Biochemist: The target is the cation transport regulator ChaB: MPYKSRSALPEAVKSHLPKHAQDIYLAAFNHAWEEYKNPEDRRGDESREEVAHKVAWAAVKQKYQKSGDDWVEK

The starting antibody Fv, numbered sequentially along each chain, is: VH: QVQLVQSGAEVKKPGSSVKVSCKASGGSDYIYTDSWVRQAPGQGLEWMGRILPIIDMTNYAQKFQGRVTITADKSTSTAYMELSSLRSEDTAVYYCARAQAPFTSTRYQRALYVWGQGTAVTVSS VL: DIQMTQSPSSLSASVGDRVTITCRASQSIDDDLSWYQQKPGKAPKLLIYAADNLHSGVPSRFSGSGSGTDFTLTITSLQPEDFATYYCQQVYSSPHTFGQGTKVEIK

Structural biologist: Every structure and every effect on binding we discuss is computed rather than measured.

Biochemist: What does VH p.Thr58Ala do?

Structural biologist: VH Thr58 only grazes target Arg43. The design ranks about level with the start, which remains the parent sequence. Alanine makes no lasting contact, and VL Tyr92 stops packing against target Asn38, apparently at little cost.

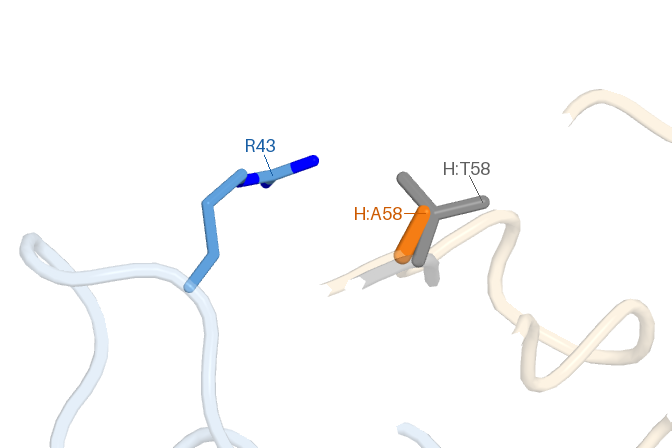
VH p.Thr58Ala near target Arg43, with the old side chain gray, the new one orange and target residues blue. In every panel, a dashed line is a polar contact in that particular model; the text goes by what most predictions agree on, which may be fewer bonds.

Biochemist: And VL p.His96Ser?

Structural biologist: VL His96 hydrogen-bonds to target Asp41. The edit is predicted to diminish binding, so histidine stays. Serine has no stable contact, probably because it is too short to reach the carboxylate.

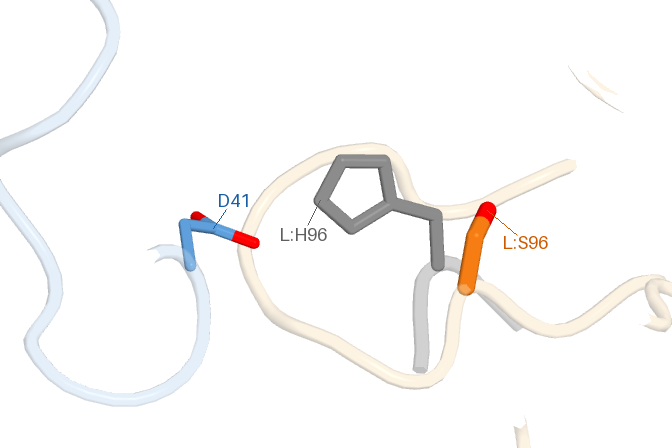
VL p.His96Ser beside target Asp41.

Biochemist: What about VH p.Ala101Tyr?

Structural biologist: VH Ala101, in CDR-H3, just brushes target His31. This design ranks far higher and becomes the parent sequence. Tyrosine rests against that histidine, and VL Ser94 gains packing with target Asp41. The larger side chain likely covers surface that a methyl group leaves exposed.

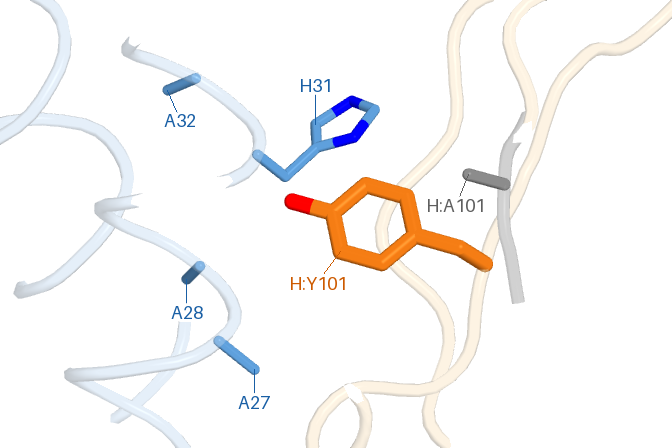
VH p.Ala101Tyr with target Ala27, Ala28, His31 and Ala32.

Biochemist: How does VH p.Thr33Asn/p.Tyr108Met/p.Arg110Glu fare?

Structural biologist: VH Thr33 skims target Tyr36, and VH Tyr108 lies against target His31. VH Arg110 grips target Glu35 through packing, a salt bridge and a hydrogen bond to its backbone, though it also sits near target Lys37. The result is a far poorer predicted binder and is dropped. Asparagine hydrogen-bonds to target Tyr36, methionine makes no steady contact, and glutamate puts a negative charge beside target Glu35. That charge reversal is a plausible cause, but the three effects cannot be separated.

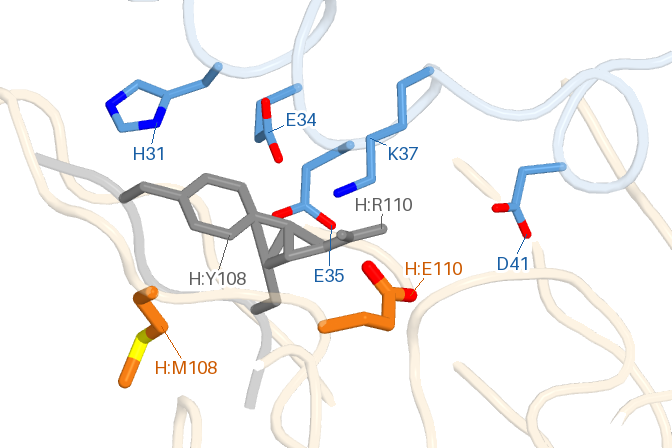
VH p.Tyr108Met/p.Arg110Glu with target His31, Glu34, Glu35, Lys37 and Asp41.

Biochemist: What happens with VH p.Tyr30Arg/p.Ile54Leu/p.Ser105Arg?

Structural biologist: VH Tyr30 and Ser105 lightly touch target Gln62 and Ala27, respectively, while VH Ile54 sits against target Ala58, Ala59 and Gln62. The design ranks lower and is set aside. Leucine keeps those contacts and adds target Val55, VH Arg105 meets target Lys4 and bonds to its backbone, and VH Arg30 finds no partner. At target Asp41, VH Arg110 gains a salt bridge while VL Ser94 loses packing. These contacts do not readily explain the decline.

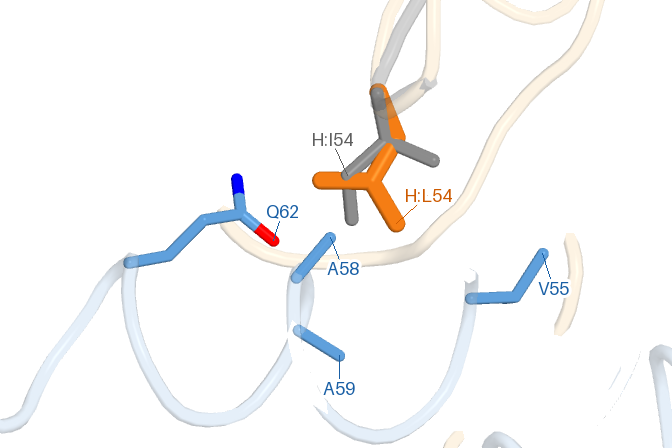
VH p.Ile54Leu with target Val55, Ala58, Ala59 and Gln62.

Biochemist: And VH p.Thr104Val?

Structural biologist: VH Thr104 has glancing contacts with target His20, Ile24 and Ala27. Valine is predicted to diminish binding and is not kept. It makes no steady contact, and VL Ser93 loses its packing with target Asn38. Since threonine and valine are similar in size, the hydroxyl may matter, perhaps for the loop's shape.

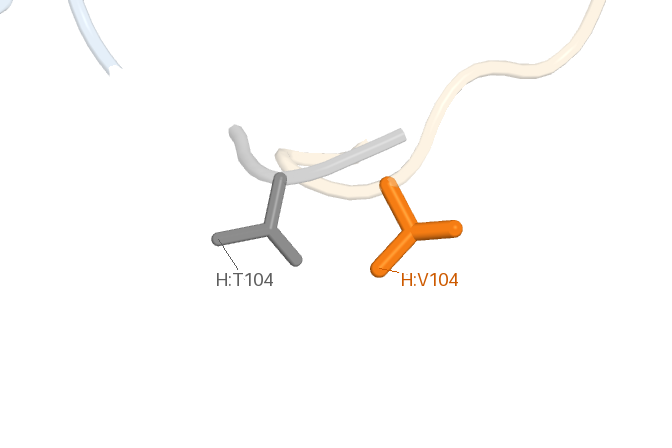
VH p.Thr104Val, with the old binder laid onto the new pose and no target residue near enough to draw.

Biochemist: What does VH p.Tyr101Arg give?

Structural biologist: VH Tyr101 leans on target His31. With arginine the design ranks lower, so tyrosine stays. Arginine still packs there, and VH Tyr108 gains a hydrogen bond to that histidine's backbone. Contact alone seems insufficient, and a positive charge may suit this spot poorly.

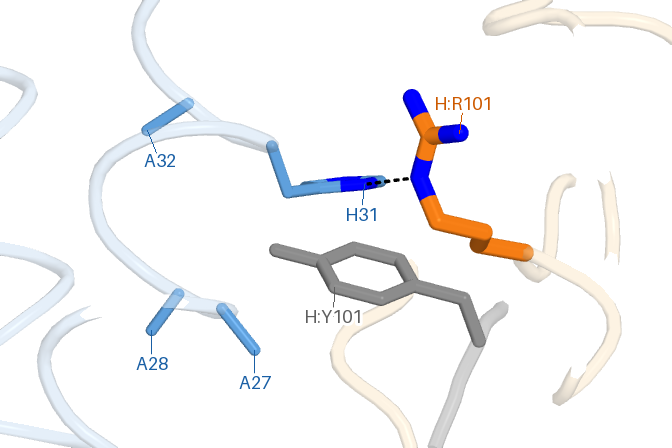
VH p.Tyr101Arg with target Ala27, Ala28, His31 and Ala32.

Biochemist: How about VL p.Ser93Gly?

Structural biologist: VL Ser93 nestles against target Asn38. Glycine makes a poorer predicted binder, and the parent sequence stands. Only faint contacts with target Asn38 and Asp41 are left at this position. Removing the side chain probably costs packing and may loosen CDR-L3.

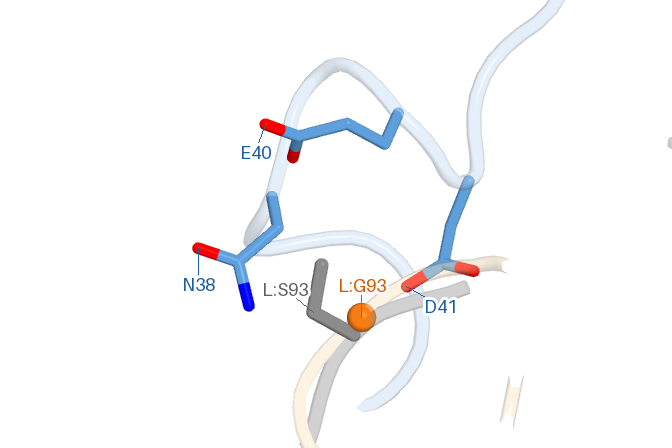
VL p.Ser93Gly with target Asn38, Glu40 and Asp41.

Biochemist: And VH p.Thr33Tyr?

Structural biologist: VH Thr33, in CDR-H1, scarcely reaches target Tyr36. The edit is predicted to boost binding and joins the parent sequence. Tyrosine hydrogen-bonds to target His31 and packs against target His31, Glu35 and Tyr36, so it likely fills a gap while supplying a polar partner. Elsewhere, VH Thr58 gains a backbone hydrogen bond to target Arg43, though VH Ile54 loses packing with target Ala59 and Gln62, and VL Asp32 approaches the like-charged target Glu34.

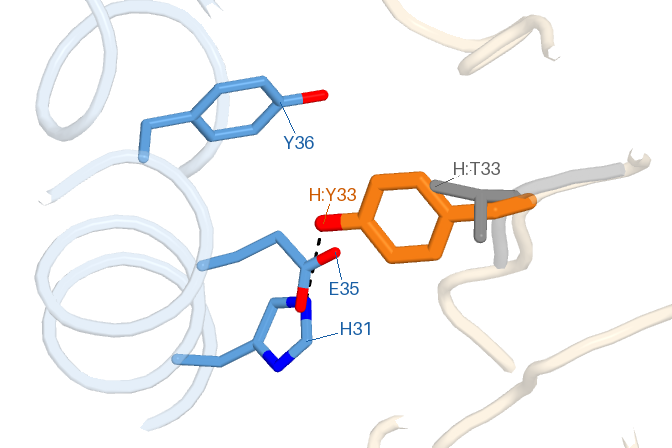
VH p.Thr33Tyr with target His31, Glu35 and Tyr36.

Biochemist: What comes of VH p.Ile31Ser/p.Tyr33Val/p.Asn59Tyr?

Structural biologist: VH Ile31 covers target Ala28 and His31, VH Tyr33 has the contacts just described, and VH Asn59 touches target Asp41 and bonds to its backbone. The design ranks far lower and is discarded. Its modelled placement is too uncertain to describe new contacts. Disturbing three interface residues together may remove too much support, but no single edit can be blamed.

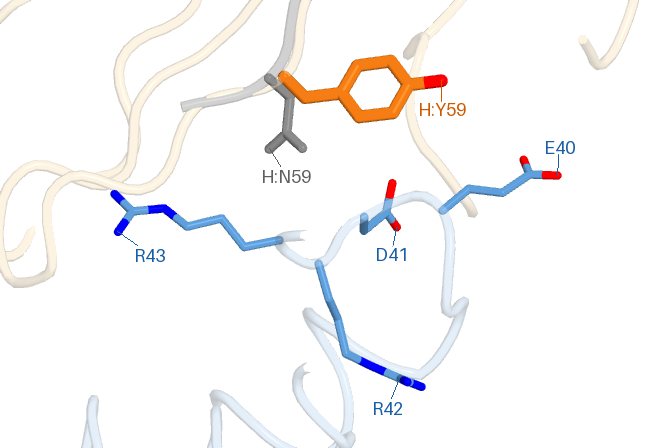
VH p.Asn59Tyr with target Glu40, Asp41, Arg42 and Arg43.

Biochemist: What does VH p.Thr58Ala do in the current parent sequence?

Structural biologist: VH Thr58 now hydrogen-bonds to target Arg43, including through its own backbone. The ranking is essentially unchanged, and threonine stays. Alanine holds no contact, and VH Asn59 loses its bond to the backbone of target Asp41. These bonds seem to add little, perhaps because water can replace them.

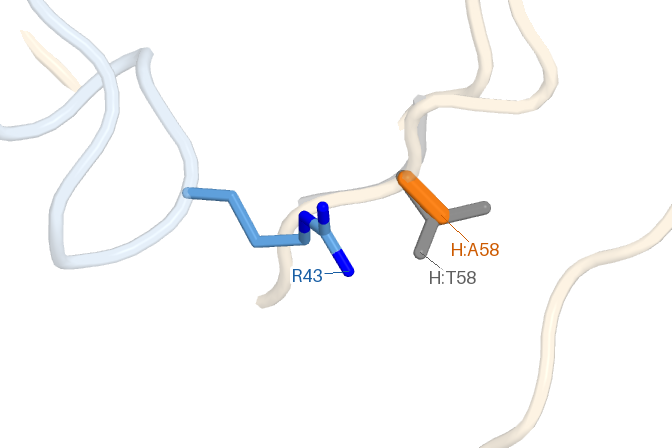
VH p.Thr58Ala beside target Arg43.

Biochemist: And VH p.Ile54Leu/p.Met57Tyr together with VL p.Val91Arg?

Structural biologist: VH Ile54 contacts target Ala58, VH Met57 lies among target Tyr36, Arg42, Arg43 and Val51, and VL Val91 has no stable partner. This is a better predicted binder, and all three edits enter the parent sequence. Leucine spans target Ala58, Ala59 and Gln62. Tyrosine packs against target Tyr36, Arg42, Arg43 and Glu46, hydrogen-bonding to that glutamate and to the backbone of target Arg43, while VH Thr58 loses its backbone bond there. VL Arg91 forms a salt bridge with target Glu35. Added packing, hydrogen bonds and charge pairing could each contribute.

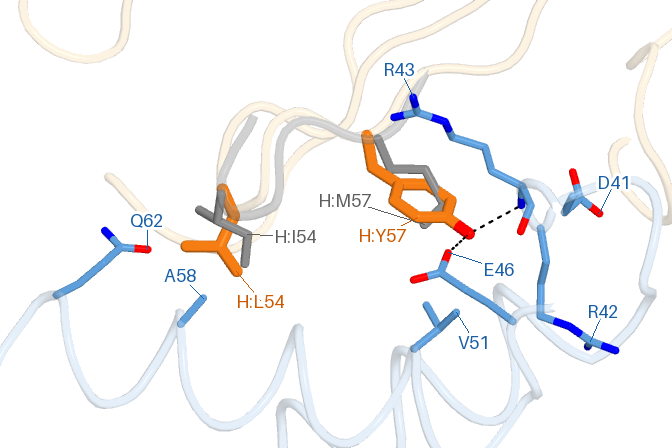
VH p.Ile54Leu/p.Met57Tyr with target residues including Arg42, Arg43, Glu46, Ala58 and Gln62.

Biochemist: What about VH p.Tyr30Lys?

Structural biologist: VH Tyr30 has no persistent target contact here. Predicted binding is about the same, so the parent sequence stands. Lysine finds no partner either, although VH Asp29 now touches target Lys63. The position appears peripheral.

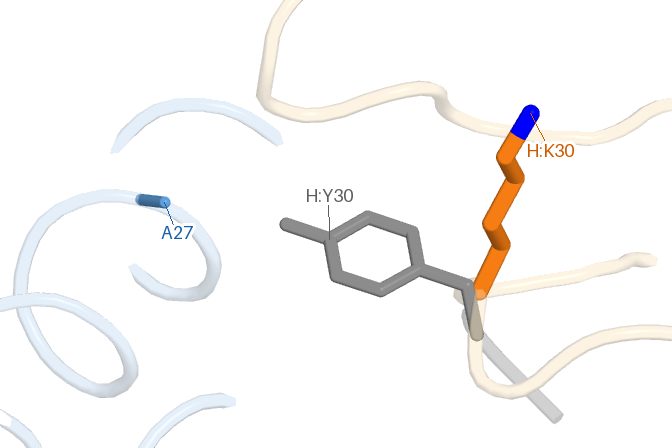
VH p.Tyr30Lys with target Ala27.

Biochemist: And VH p.Tyr33Arg?

Structural biologist: VH Tyr33 lies across target His31, Glu35 and Tyr36, hydrogen-bonding to the histidine. Arginine ranks lower and is not adopted. It packs and forms a salt bridge with target Glu35 but gives up the other two residues, and VH Ile31 loses target His31. One more charge pair apparently cannot replace the ring's broader fit.

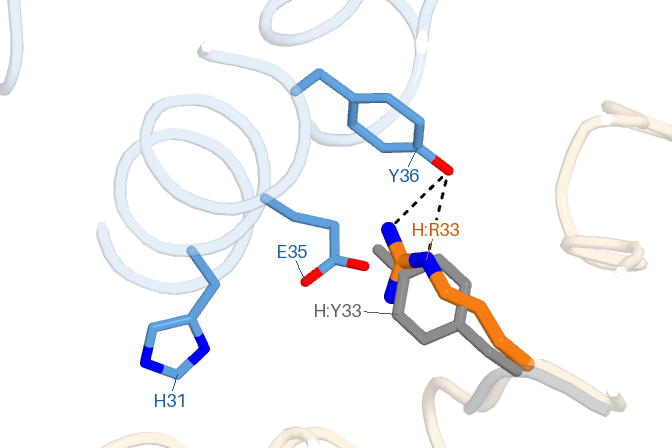
VH p.Tyr33Arg with target His31, Glu35 and Tyr36.

Biochemist: How does VH p.Leu54Thr do?

Structural biologist: VH Leu54, in CDR-H2, rests on the target helix at Ala58, Ala59 and Gln62. The edit is predicted to diminish binding, so leucine remains. Threonine only grazes target Ala58 and Gln62, and VH Ile55 loses target Val55, although VH Phe103 picks up target Gln62 and Lys63. This alanine-lined patch probably prefers a larger, nonpolar partner.

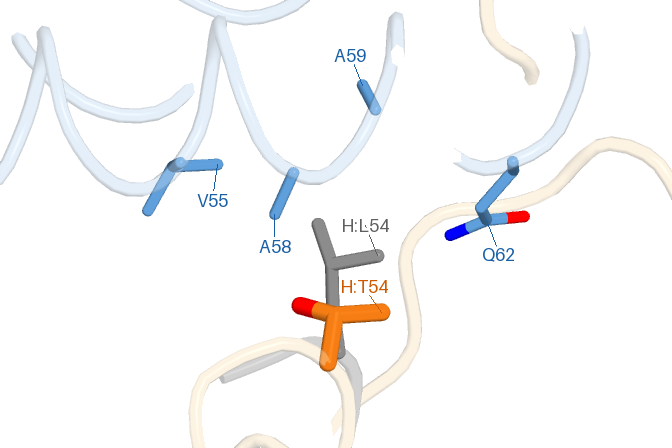
VH p.Leu54Thr with target Val55, Ala58, Ala59 and Gln62.

Biochemist: What happens with VH p.Tyr101Ile?

Structural biologist: VH Tyr101 still sits against target His31. The two designs rank about equally, and tyrosine is retained. Isoleucine packs against the same histidine, suggesting that an aromatic ring is unnecessary.

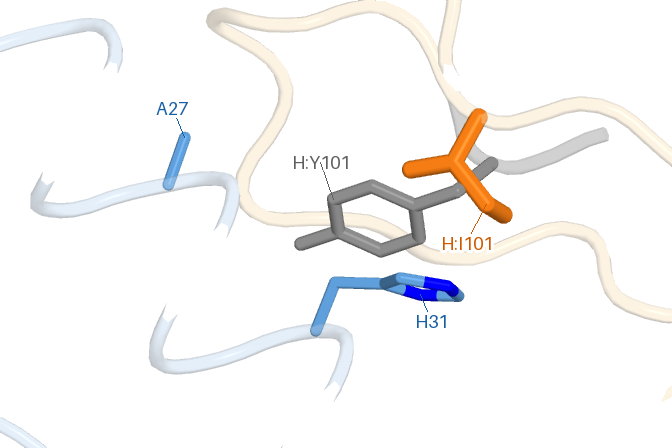
VH p.Tyr101Ile with target Ala27 and His31.

Biochemist: And VH p.Tyr101Pro?

Structural biologist: The contact at stake is again with target His31. Proline gives a comparable predicted binder, leaving the parent sequence unchanged. It preserves that packing, while VH Tyr30 gains target Ala59 and Gln62, and VH Tyr57 gains target Val51. Quite different shapes seem acceptable if they are uncharged and reach the histidine.

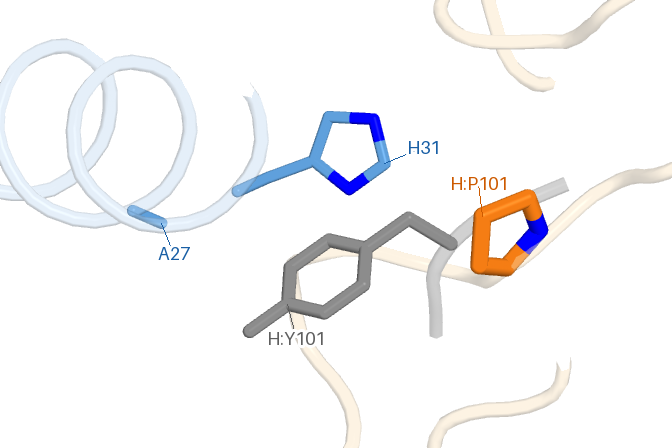
VH p.Tyr101Pro with target Ala27 and His31.

Biochemist: What about VH p.Tyr33Pro?

Structural biologist: VH Tyr33 supplies a hydrogen bond to target His31 and packing across target His31, Glu35 and Tyr36. This design ranks far lower and is dropped. Proline keeps only the glutamate contact, and VH Ile31 comes away from target Ala28 and His31, though VH Arg50 gains target Tyr36. Besides removing the aromatic ring, proline may distort CDR-H1.

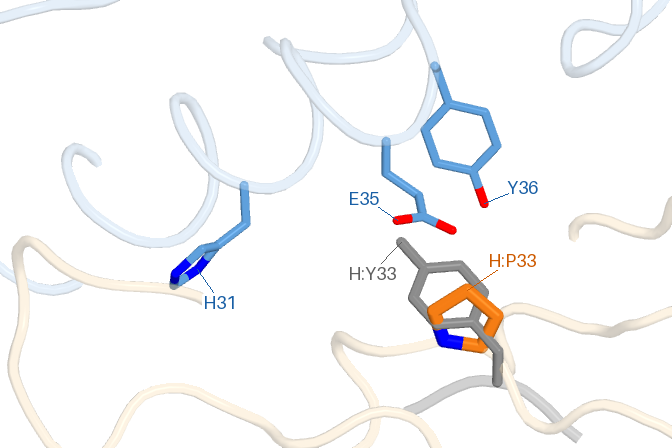
VH p.Tyr33Pro with target His31, Glu35 and Tyr36.

Biochemist: Which design is best overall?

Structural biologist: The one carrying VH p.Thr33Tyr/p.Ile54Leu/p.Met57Tyr/p.Ala101Tyr and VL p.Val91Arg. It ranks far higher than the start, and its interface is predicted with confidence.

Its sequence is: VH: QVQLVQSGAEVKKPGSSVKVSCKASGGSDYIYYDSWVRQAPGQGLEWMGRILPLIDYTNYAQKFQGRVTITADKSTSTAYMELSSLRSEDTAVYYCARAQYPFTSTRYQRALYVWGQGTAVTVSS VL: DIQMTQSPSSLSASVGDRVTITCRASQSIDDDLSWYQQKPGKAPKLLIYAADNLHSGVPSRFSGSGSGTDFTLTITSLQPEDFATYYCQQRYSSPHTFGQGTKVEIK

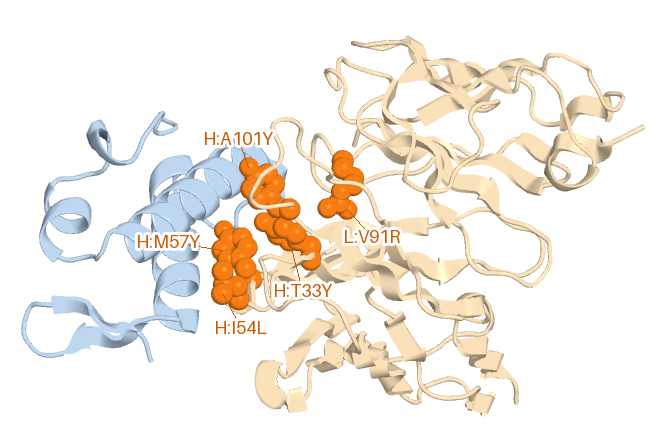
The whole final complex, with the target pale blue, the binder pale orange and side chains that differ from the start as orange spheres.

Biochemist: So what does this target want from a binder?

Structural biologist: The predictions favor covering target His31, with tyrosine at VH 33, which also reaches target Glu35 and Tyr36, and an uncharged packing residue at VH 101, where tyrosine, isoleucine and proline all serve. They also favor a sizeable nonpolar side chain such as leucine at VH 54, against target Ala58 and Ala59.

In the best design, VH Arg50, VH Arg110 and VL Arg91 surround target Glu35 with positive charge, and VH Tyr57 reaches target Arg43 and Glu46, although none of these is assessed alone. Along the target loop holding Asn38 and Asp41, the predictions favor keeping VL Ser93 and the hydrogen bond from VL His96.

VH 58 tolerates alanine and VH 30 tolerates lysine. The predictions argue against arginine at VH 33 or 101, proline at VH 33, threonine at VH 54, valine at VH 104 and, less certainly, an acidic side chain facing target Glu35.